# A nanobody against a Pseudonocardia DUF2505 protein

The starting design is a nanobody (VHH) modelled with all three CDR loops against its target, a DUF2505 domain-containing protein from Pseudonocardia. Structures and binding outcomes here are all computed, with no experiment behind them.

Target: MARQIYHRSTSTFPADKVYSVLIDQDQLKARLHELGGPGAALLHYSVDGDGVRYRLQHGIDTGKLPSPVQGLAPTGLRIERTESLRPDGPGRYTGTVDVEIVGAPASMTGLLRLTDIAEGSEFVIDGTVTVKVPLIGGKMEGVVAASVQELLDAETEFTHEWLARTSP

Starting nanobody: QVQLVESGGGLVQAGDSLRLSCAASGRIRFFSSAGWFRQAPGKERERVASIRWYSGSTDYADSVKGRFTISRDNAKRTLYLQMNTLKPEDTAVYYCAAKRFFTDPYWGQGTQVTVSS

Here is the predicted structure of the unmutated complex.
Amino acid sequence: MARQIYHRSTSTFPADKVYSVLIDQDQLKARLHELGGPGAALLHYSVDGDGVRYRLQHGIDTGKLPSPVQGLAPTGLRIERTESLRPDGPGRYTGTVDVEIVGAPASMTGLLRLTDIAEGSEFVIDGTVTVKVPLIGGKMEGVVAASVQELLDAETEFTHEWLARTSP
Amino acid sequence: QVQLVESGGGLVQAGDSLRLSCAASGRIRFFSSAGWFRQAPGKERERVASIRWYSGSTDYADSVKGRFTISRDNAKRTLYLQMNTLKPEDTAVYYCAAKRFFTDPYWGQGTQVTVSS
């Protein structure tokens, strides 16, 4: 069972500039602060060939858990998101995204593409959400996919504001 | 600290309209969803309307469908509730709520709406 995620955004800046912002550690940390929830963190960041690979944690406030469960899960639920991006020819960058809810049967995998276009650049995320729960997994995949789309919209707005602020 | 502030409440006659507004103070830039709730004296707080912030998808309680409209202005970070054809049973304190990603909702202090017959 899988549900497609397709998210396309555009920028008036060229792909090289958008890439430099997307992989900027200060941008990643600020984005996590605004959009990642309590306990969100940049867990890992490394050079990966001629590109980068990084792992993000999104957190859920432990106060949402029933009191008896809070002691068993003091850090709350965790979502780990691993992305990579690398140059793939002139004005073109490609990569992957992998998302996992720690301890739950839900995941997302996808391809990333950032490319020059006539009016600037475009960034595409094309992937699938999977929830492996018999009978209700398909319905849950739809709900998760809608939430992912909304988060990607917010992240796009964040990135565009960062570009405008840091690029004369 | 995040603070939501409702406005636009008041006393009106049955059949009148009111428009409620809810503005966020401070540095809240990004909501995932938002909504209006109400609580009449001696009753439980109930959901009136909700909206997913970026998609604009809405949901309404049956008692207000066709009469109330929720909307938002992302540039102003402002939530609205247009209440048409008001009835005495709509009398309540109306609260706005807004949710960031991965968090519990933030709540406003409420605004009184009173509909007389």

Numbering is sequential along each chain, not by an antibody scheme. Replacements are always in the binder, and target residues are marked as such.

In CDR1, F30 rests on the target's helical E34, L35, E157 and F158, while R29 pairs with target E161. In CDR2, R52 and S55 engage target E150, and Y54 hydrogen-bonds to target E157. In CDR3, F101 and F102 cover a largely nonpolar patch including target L35, I60 and L151, and D104 pairs with target K64.

Each candidate is compared with the parent, the best design so far.

## The CDR1 and CDR3 loops

What does R29K do in CDR1?

Prediction: Computed binding goes up. Lysine preserves the positive charge and the salt bridge to target E161, while D104 loses its bridge to target K64. These contacts do not explain the gain. The candidate becomes the parent.

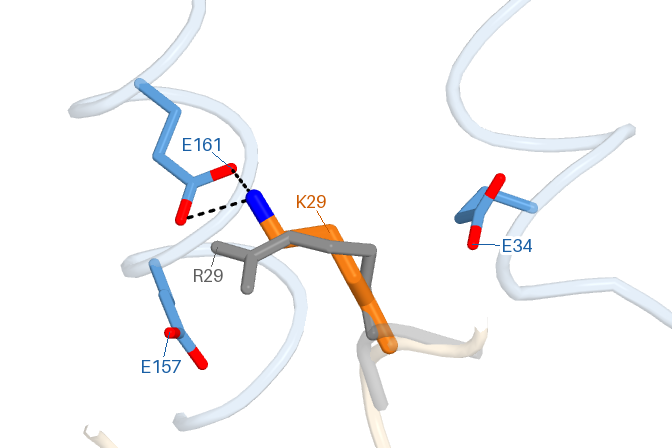
R29K near target E34, E157 and E161, with the old side chain gray, the new one orange and target residues blue. The close-ups each come from a single predicted structure, whose polar contacts are dashed; some don't hold up in repeat predictions, and the text doesn't count them.

How does K29S/F30K/S33P fare in CDR1?

Prediction: A large predicted loss, with no reliable placement on the target. The candidate gives up the charge facing target E161 and the ring against target L35 and F158, and proline constrains the backbone. Any of these could contribute.

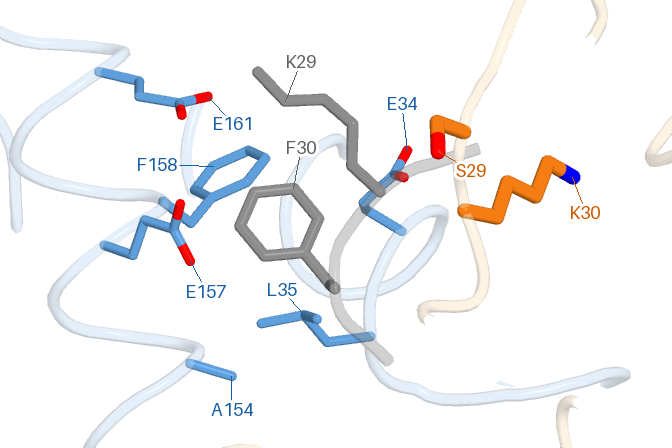
F30K and K29S, overlaid on the parent's pose, near target L35, F158 and E161.

What about K29Y/S33V/T103N, spanning CDR1 and CDR3?

Prediction: It comes out far behind in the prediction, and its position is uncertain. Tyrosine cannot reproduce K29's salt bridge. However, S33 grazes target L72 in the parent and T103 makes a backbone hydrogen bond to target T75, so the cause remains open.

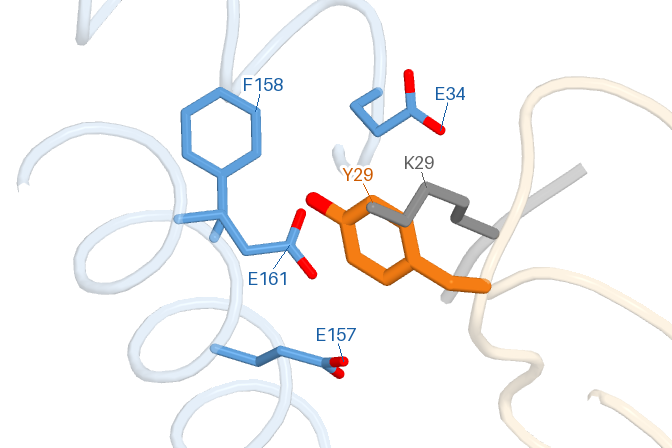
K29Y, overlaid on the parent's pose, near target E157 and E161.

What follows from F30Y/K99W/F102L?

Prediction: Computed binding goes down sharply, and no dependable pose emerges. Besides adding a hydroxyl in CDR1, this puts a bulky ring where CDR3's K99 brushes target A73 and T75, and removes the ring at 102. Their effects cannot be separated here.

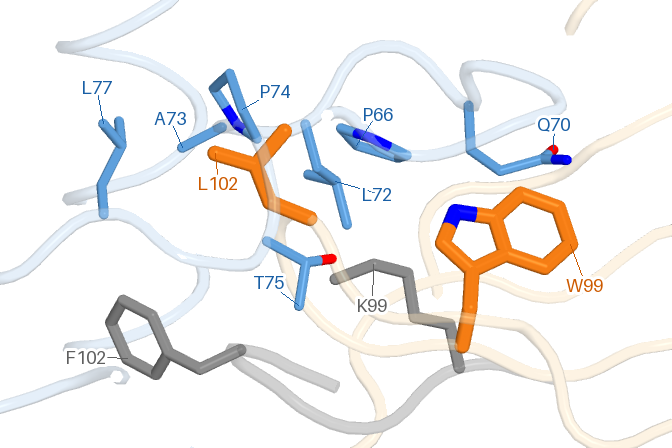
F102L and K99W, overlaid on the parent's pose, near target L72, A73 and T75.

And F102L alone?

Prediction: The predicted loss is again large, with docking unresolved. The parent's F102 lies against target G36, H58, G59, I79 and L151. Leucine is also hydrophobic, so the ring's size and flat shape probably matter.

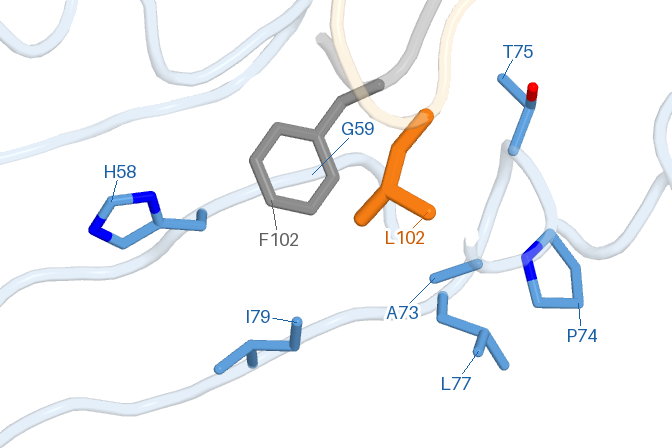
F102L, overlaid on the parent's pose, near target H58, G59 and I79.

How does F30R compare in CDR1?

Prediction: Computed binding goes down steeply. Arginine still touches target E34, L35 and F158 and adds salt bridges to target E34, E157 and E161, while R100 loses its own bridge to target E34. Charge pairing apparently cannot make up for an aromatic ring over the leucine and phenylalanine. K29 remains the only replacement carried forward.

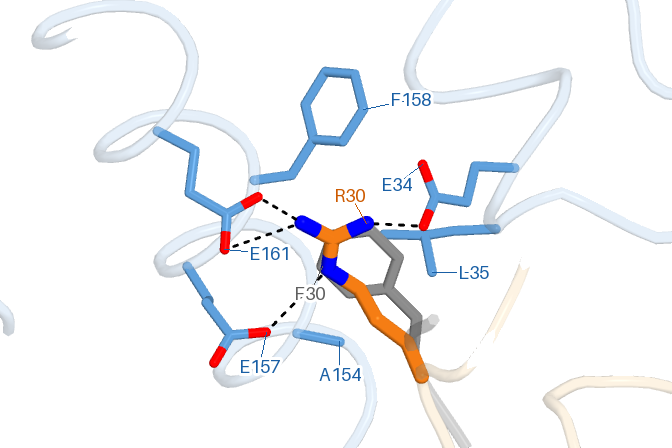
F30R among target E34, L35, E157, F158 and E161.

## Binder positions 55 and 103

What does S55N do in CDR2?

Prediction: The candidate comes out far behind in the prediction and cannot be placed reliably. S55 hydrogen-bonds to target E150 through both backbone and side chain. Asparagine can also donate hydrogen bonds, but its larger amide may not fit this arrangement.

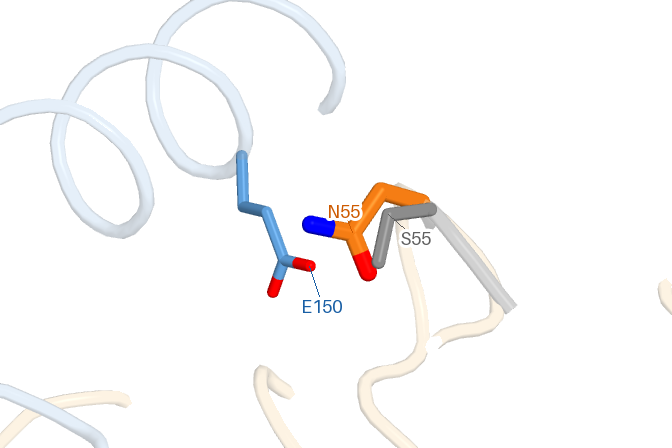
S55N, overlaid on the parent's pose, beside target E150.

What happens with T103I in CDR3?

Prediction: A large predicted loss, without a trustworthy pose. The parent's bond to target T75 involves backbone, which isoleucine also has. A larger, nonpolar side chain may be unwelcome here, but the contacts do not settle it.

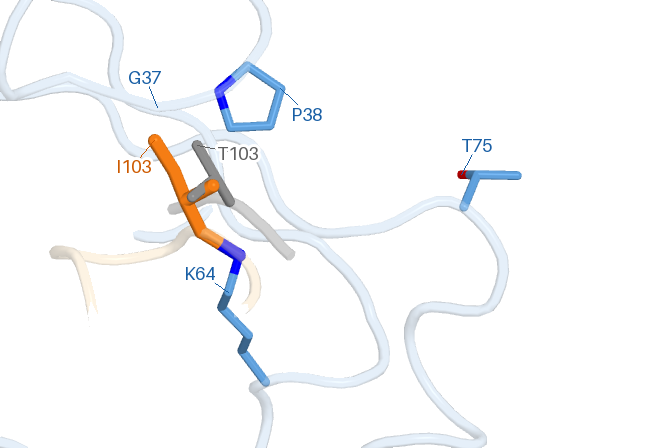
T103I near target G37, P38 and T75.

How does S55T fare in CDR2?

Prediction: Computed binding goes down sharply, leaving the placement uncertain. Threonine retains a hydroxyl that could reach target E150, but adds a methyl branch. Together with S55N, this suggests little room beyond serine in this pose.

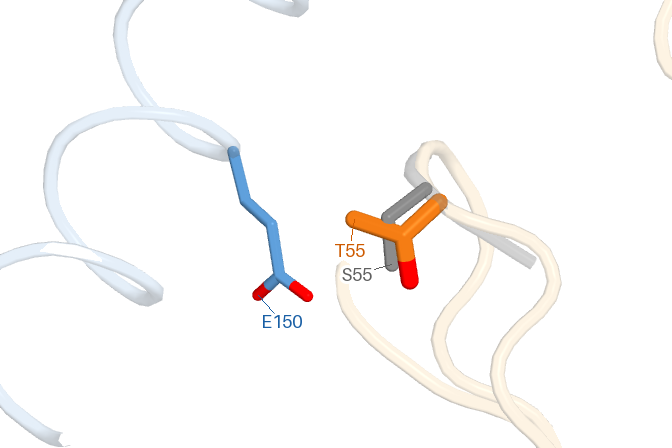
S55T beside target E150.

What happens with T103D in CDR3?

Prediction: This candidate comes out ahead in the prediction and becomes the parent. The bond to target T75 disappears and D103 has no persistent partner on the target, but R100 gains a hydrogen bond to the backbone of target H33. The benefit may be indirect, with a small, charged residue settling the loop in a way isoleucine does not.

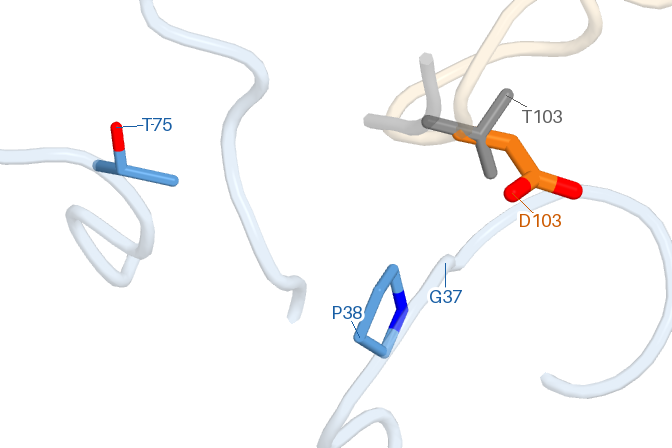
T103D near target G37, P38 and T75.

## The aromatic side chains and their neighbors

What does F101V do in CDR3?

Prediction: A predicted loss. The smaller valine keeps target E150 and L151, leaves target L35 and A154, and reaches target S147 as the binder repositions. F30, S32 and Y54 pick up contacts, but R52 no longer presses against target E150, and S55 and R100 lose their hydrogen bonds to target E150 and H33, respectively. The exchange seems unfavorable in this parent.

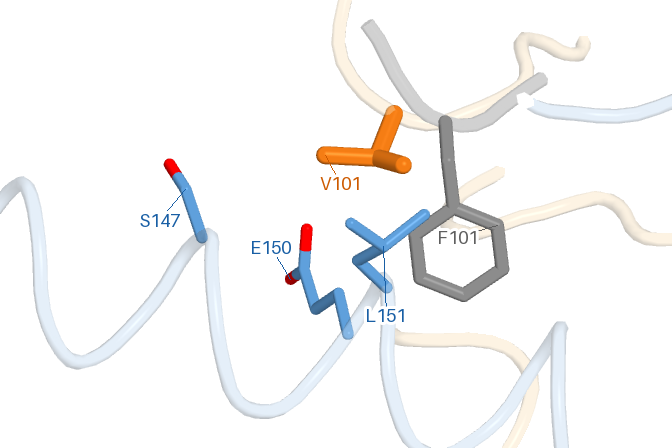
F101V near target S147, E150 and L151, with the parent laid onto the new pose.

What about S32N/Y54V/F102I, one replacement per loop?

Prediction: It comes out far behind in the prediction, with no convincing pose. S32 has no regular contact in the parent, but Y54 covers target E150, D153 and A154 and hydrogen-bonds to target E157, while F102 lies over target I60 and L151. Losing both rings is a plausible, unisolated cause.

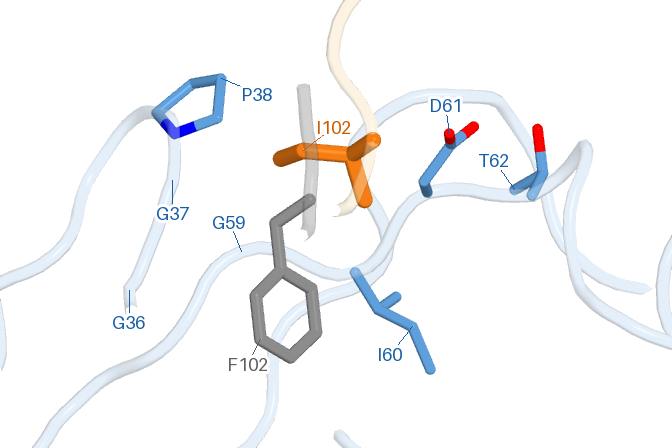
F102I, overlaid on the parent's pose, near target G36, G59 and I60.

How does F30Y compare on its own?

Prediction: Computed binding is essentially unchanged, so the parent stays. Tyrosine preserves the ring's contacts with target E34, L35, E157 and F158, and adds a hydrogen bond to target E161. R100's loss of its bond to target H33 may offset that.

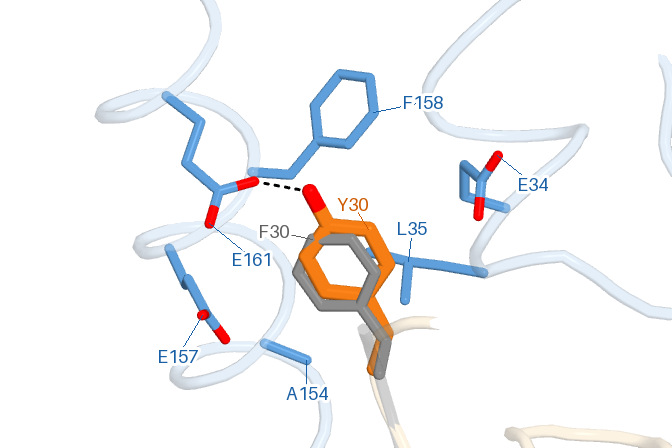
F30Y among target L35, E157, F158 and E161.

What follows from S32D/Y54R/S55D in CDR1 and CDR2?

Prediction: The predicted loss is large, and the docking is unreliable. Y54's ring is gone, and an aspartate takes the place of the serine bonded to target E150. Added negative charge may be repelled by this acidic helix, though no replacement is tested separately.

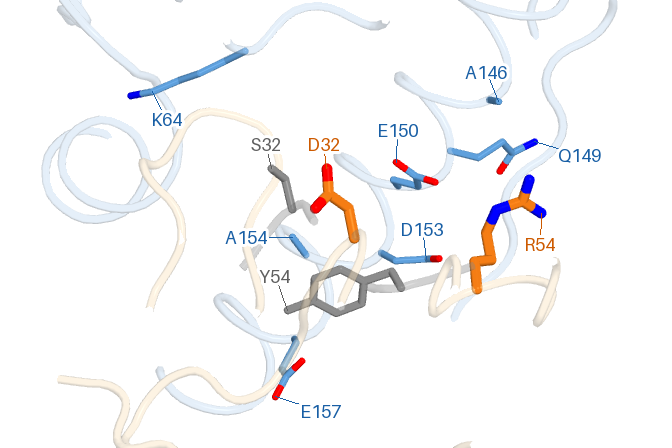
Y54R and S32D near target E150, D153 and E157.

## Across the three loops

What does F30Y/W53L/F101V do?

Prediction: Computed binding goes up, and the candidate becomes the parent. The binder sits differently, with Y30 extending its contacts to target A154 and E161 and hydrogen-bonding to the latter. V101 again meets target S147, E150 and L151. R27 gains a salt bridge to target E34, K29 leans on target E161, and S32 touches target E150.

In exchange, R52's packing and S55's hydrogen bond at target E150 disappear, as does framework R77's bridge to target E157. Neither tryptophan nor leucine at 53 holds a lasting target contact. F30Y alone is neutral and F101V alone is a predicted loss, so the gain may come from their combination, from W53L, or from all three.

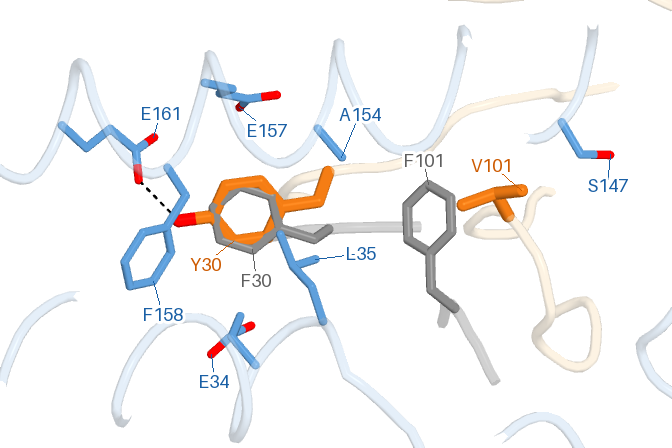
F30Y and F101V near target L35, S147, A154, F158 and E161.

How does F102L/D103G/D104G fare in CDR3?

Prediction: It comes out behind in the prediction. L102 touches target L151 in place of target I60 and S147, and G104 cannot keep the salt bridge to target K64. K29 and Y30 also lose packing against target E161, although S32 and V101 make new contacts. The missing ring, the missing charges and a more flexible loop could each contribute.

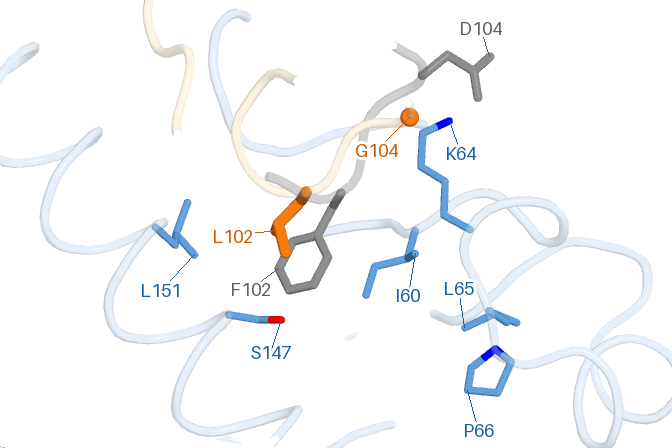
F102L and D104G near target I60, K64, S147 and L151.

What about Y30I/R52H/D103R?

Prediction: A large predicted loss, with no credible placement. Isoleucine lacks Y30's ring and hydroxyl, mostly neutral histidine is a poor substitute for R52's salt bridge to target E150, and R103 brings positive charge near target K64. Their individual shares are unknown.

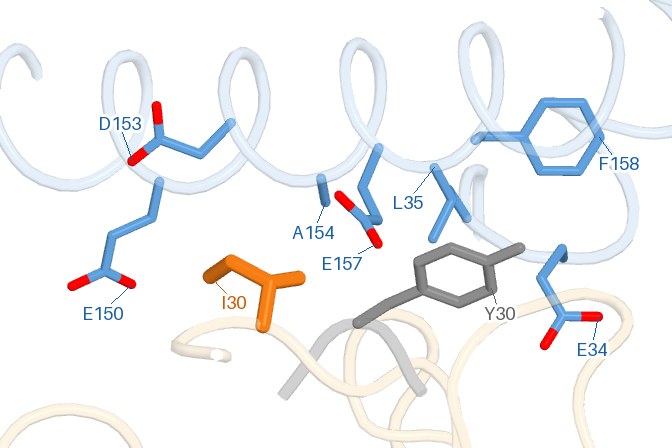
Y30I, overlaid on the parent's pose, near target L35, A154 and F158.

## The whole interface

The best design carries R29K/F30Y/W53L/F101V/T103D. It shows a large predicted gain over the start, and its interface is modelled with confidence.

Final nanobody: QVQLVESGGGLVQAGDSLRLSCAASGRIKYFSSAGWFRQAPGKERERVASIRLYSGSTDYADSVKGRFTISRDNAKRTLYLQMNTLKPEDTAVYYCAAKRVFDDPYWGQGTQVTVSS

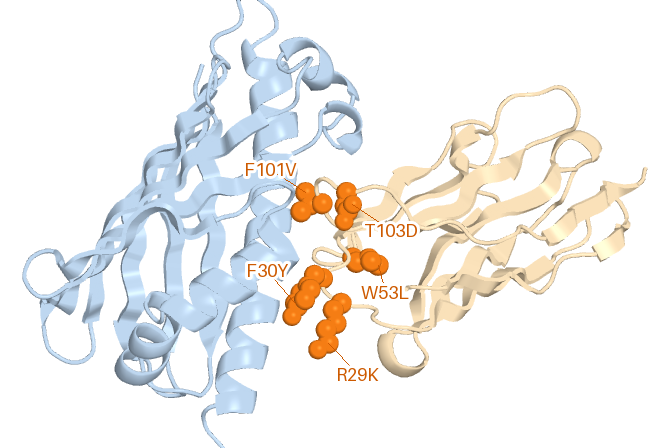
The final complex, with the target pale blue, the binder pale orange and side chains that differ from the start as orange spheres.

The predictions favor aromatic rings at binder positions 30 and 102: phenylalanine or tyrosine over target L35 and F158, and phenylalanine by target I60. Y54 lies along target D153 and A154 and bonds to target E157, though it is never replaced alone. Position 101 supplies a hydrophobic side chain against target L151, with valine favored only alongside F30Y/W53L.

Around these, the favored design matches the target's charges: R27 and R100 with target E34, K29 with target E161, R52 with target E150, and D104 with target K64. At 103, aspartate is favored despite little direct contact.

The predictions argue against trading the rings at 30 or 102 for charged or aliphatic side chains, against isoleucine at 103, and against enlarging S55 while it bonds to target E150.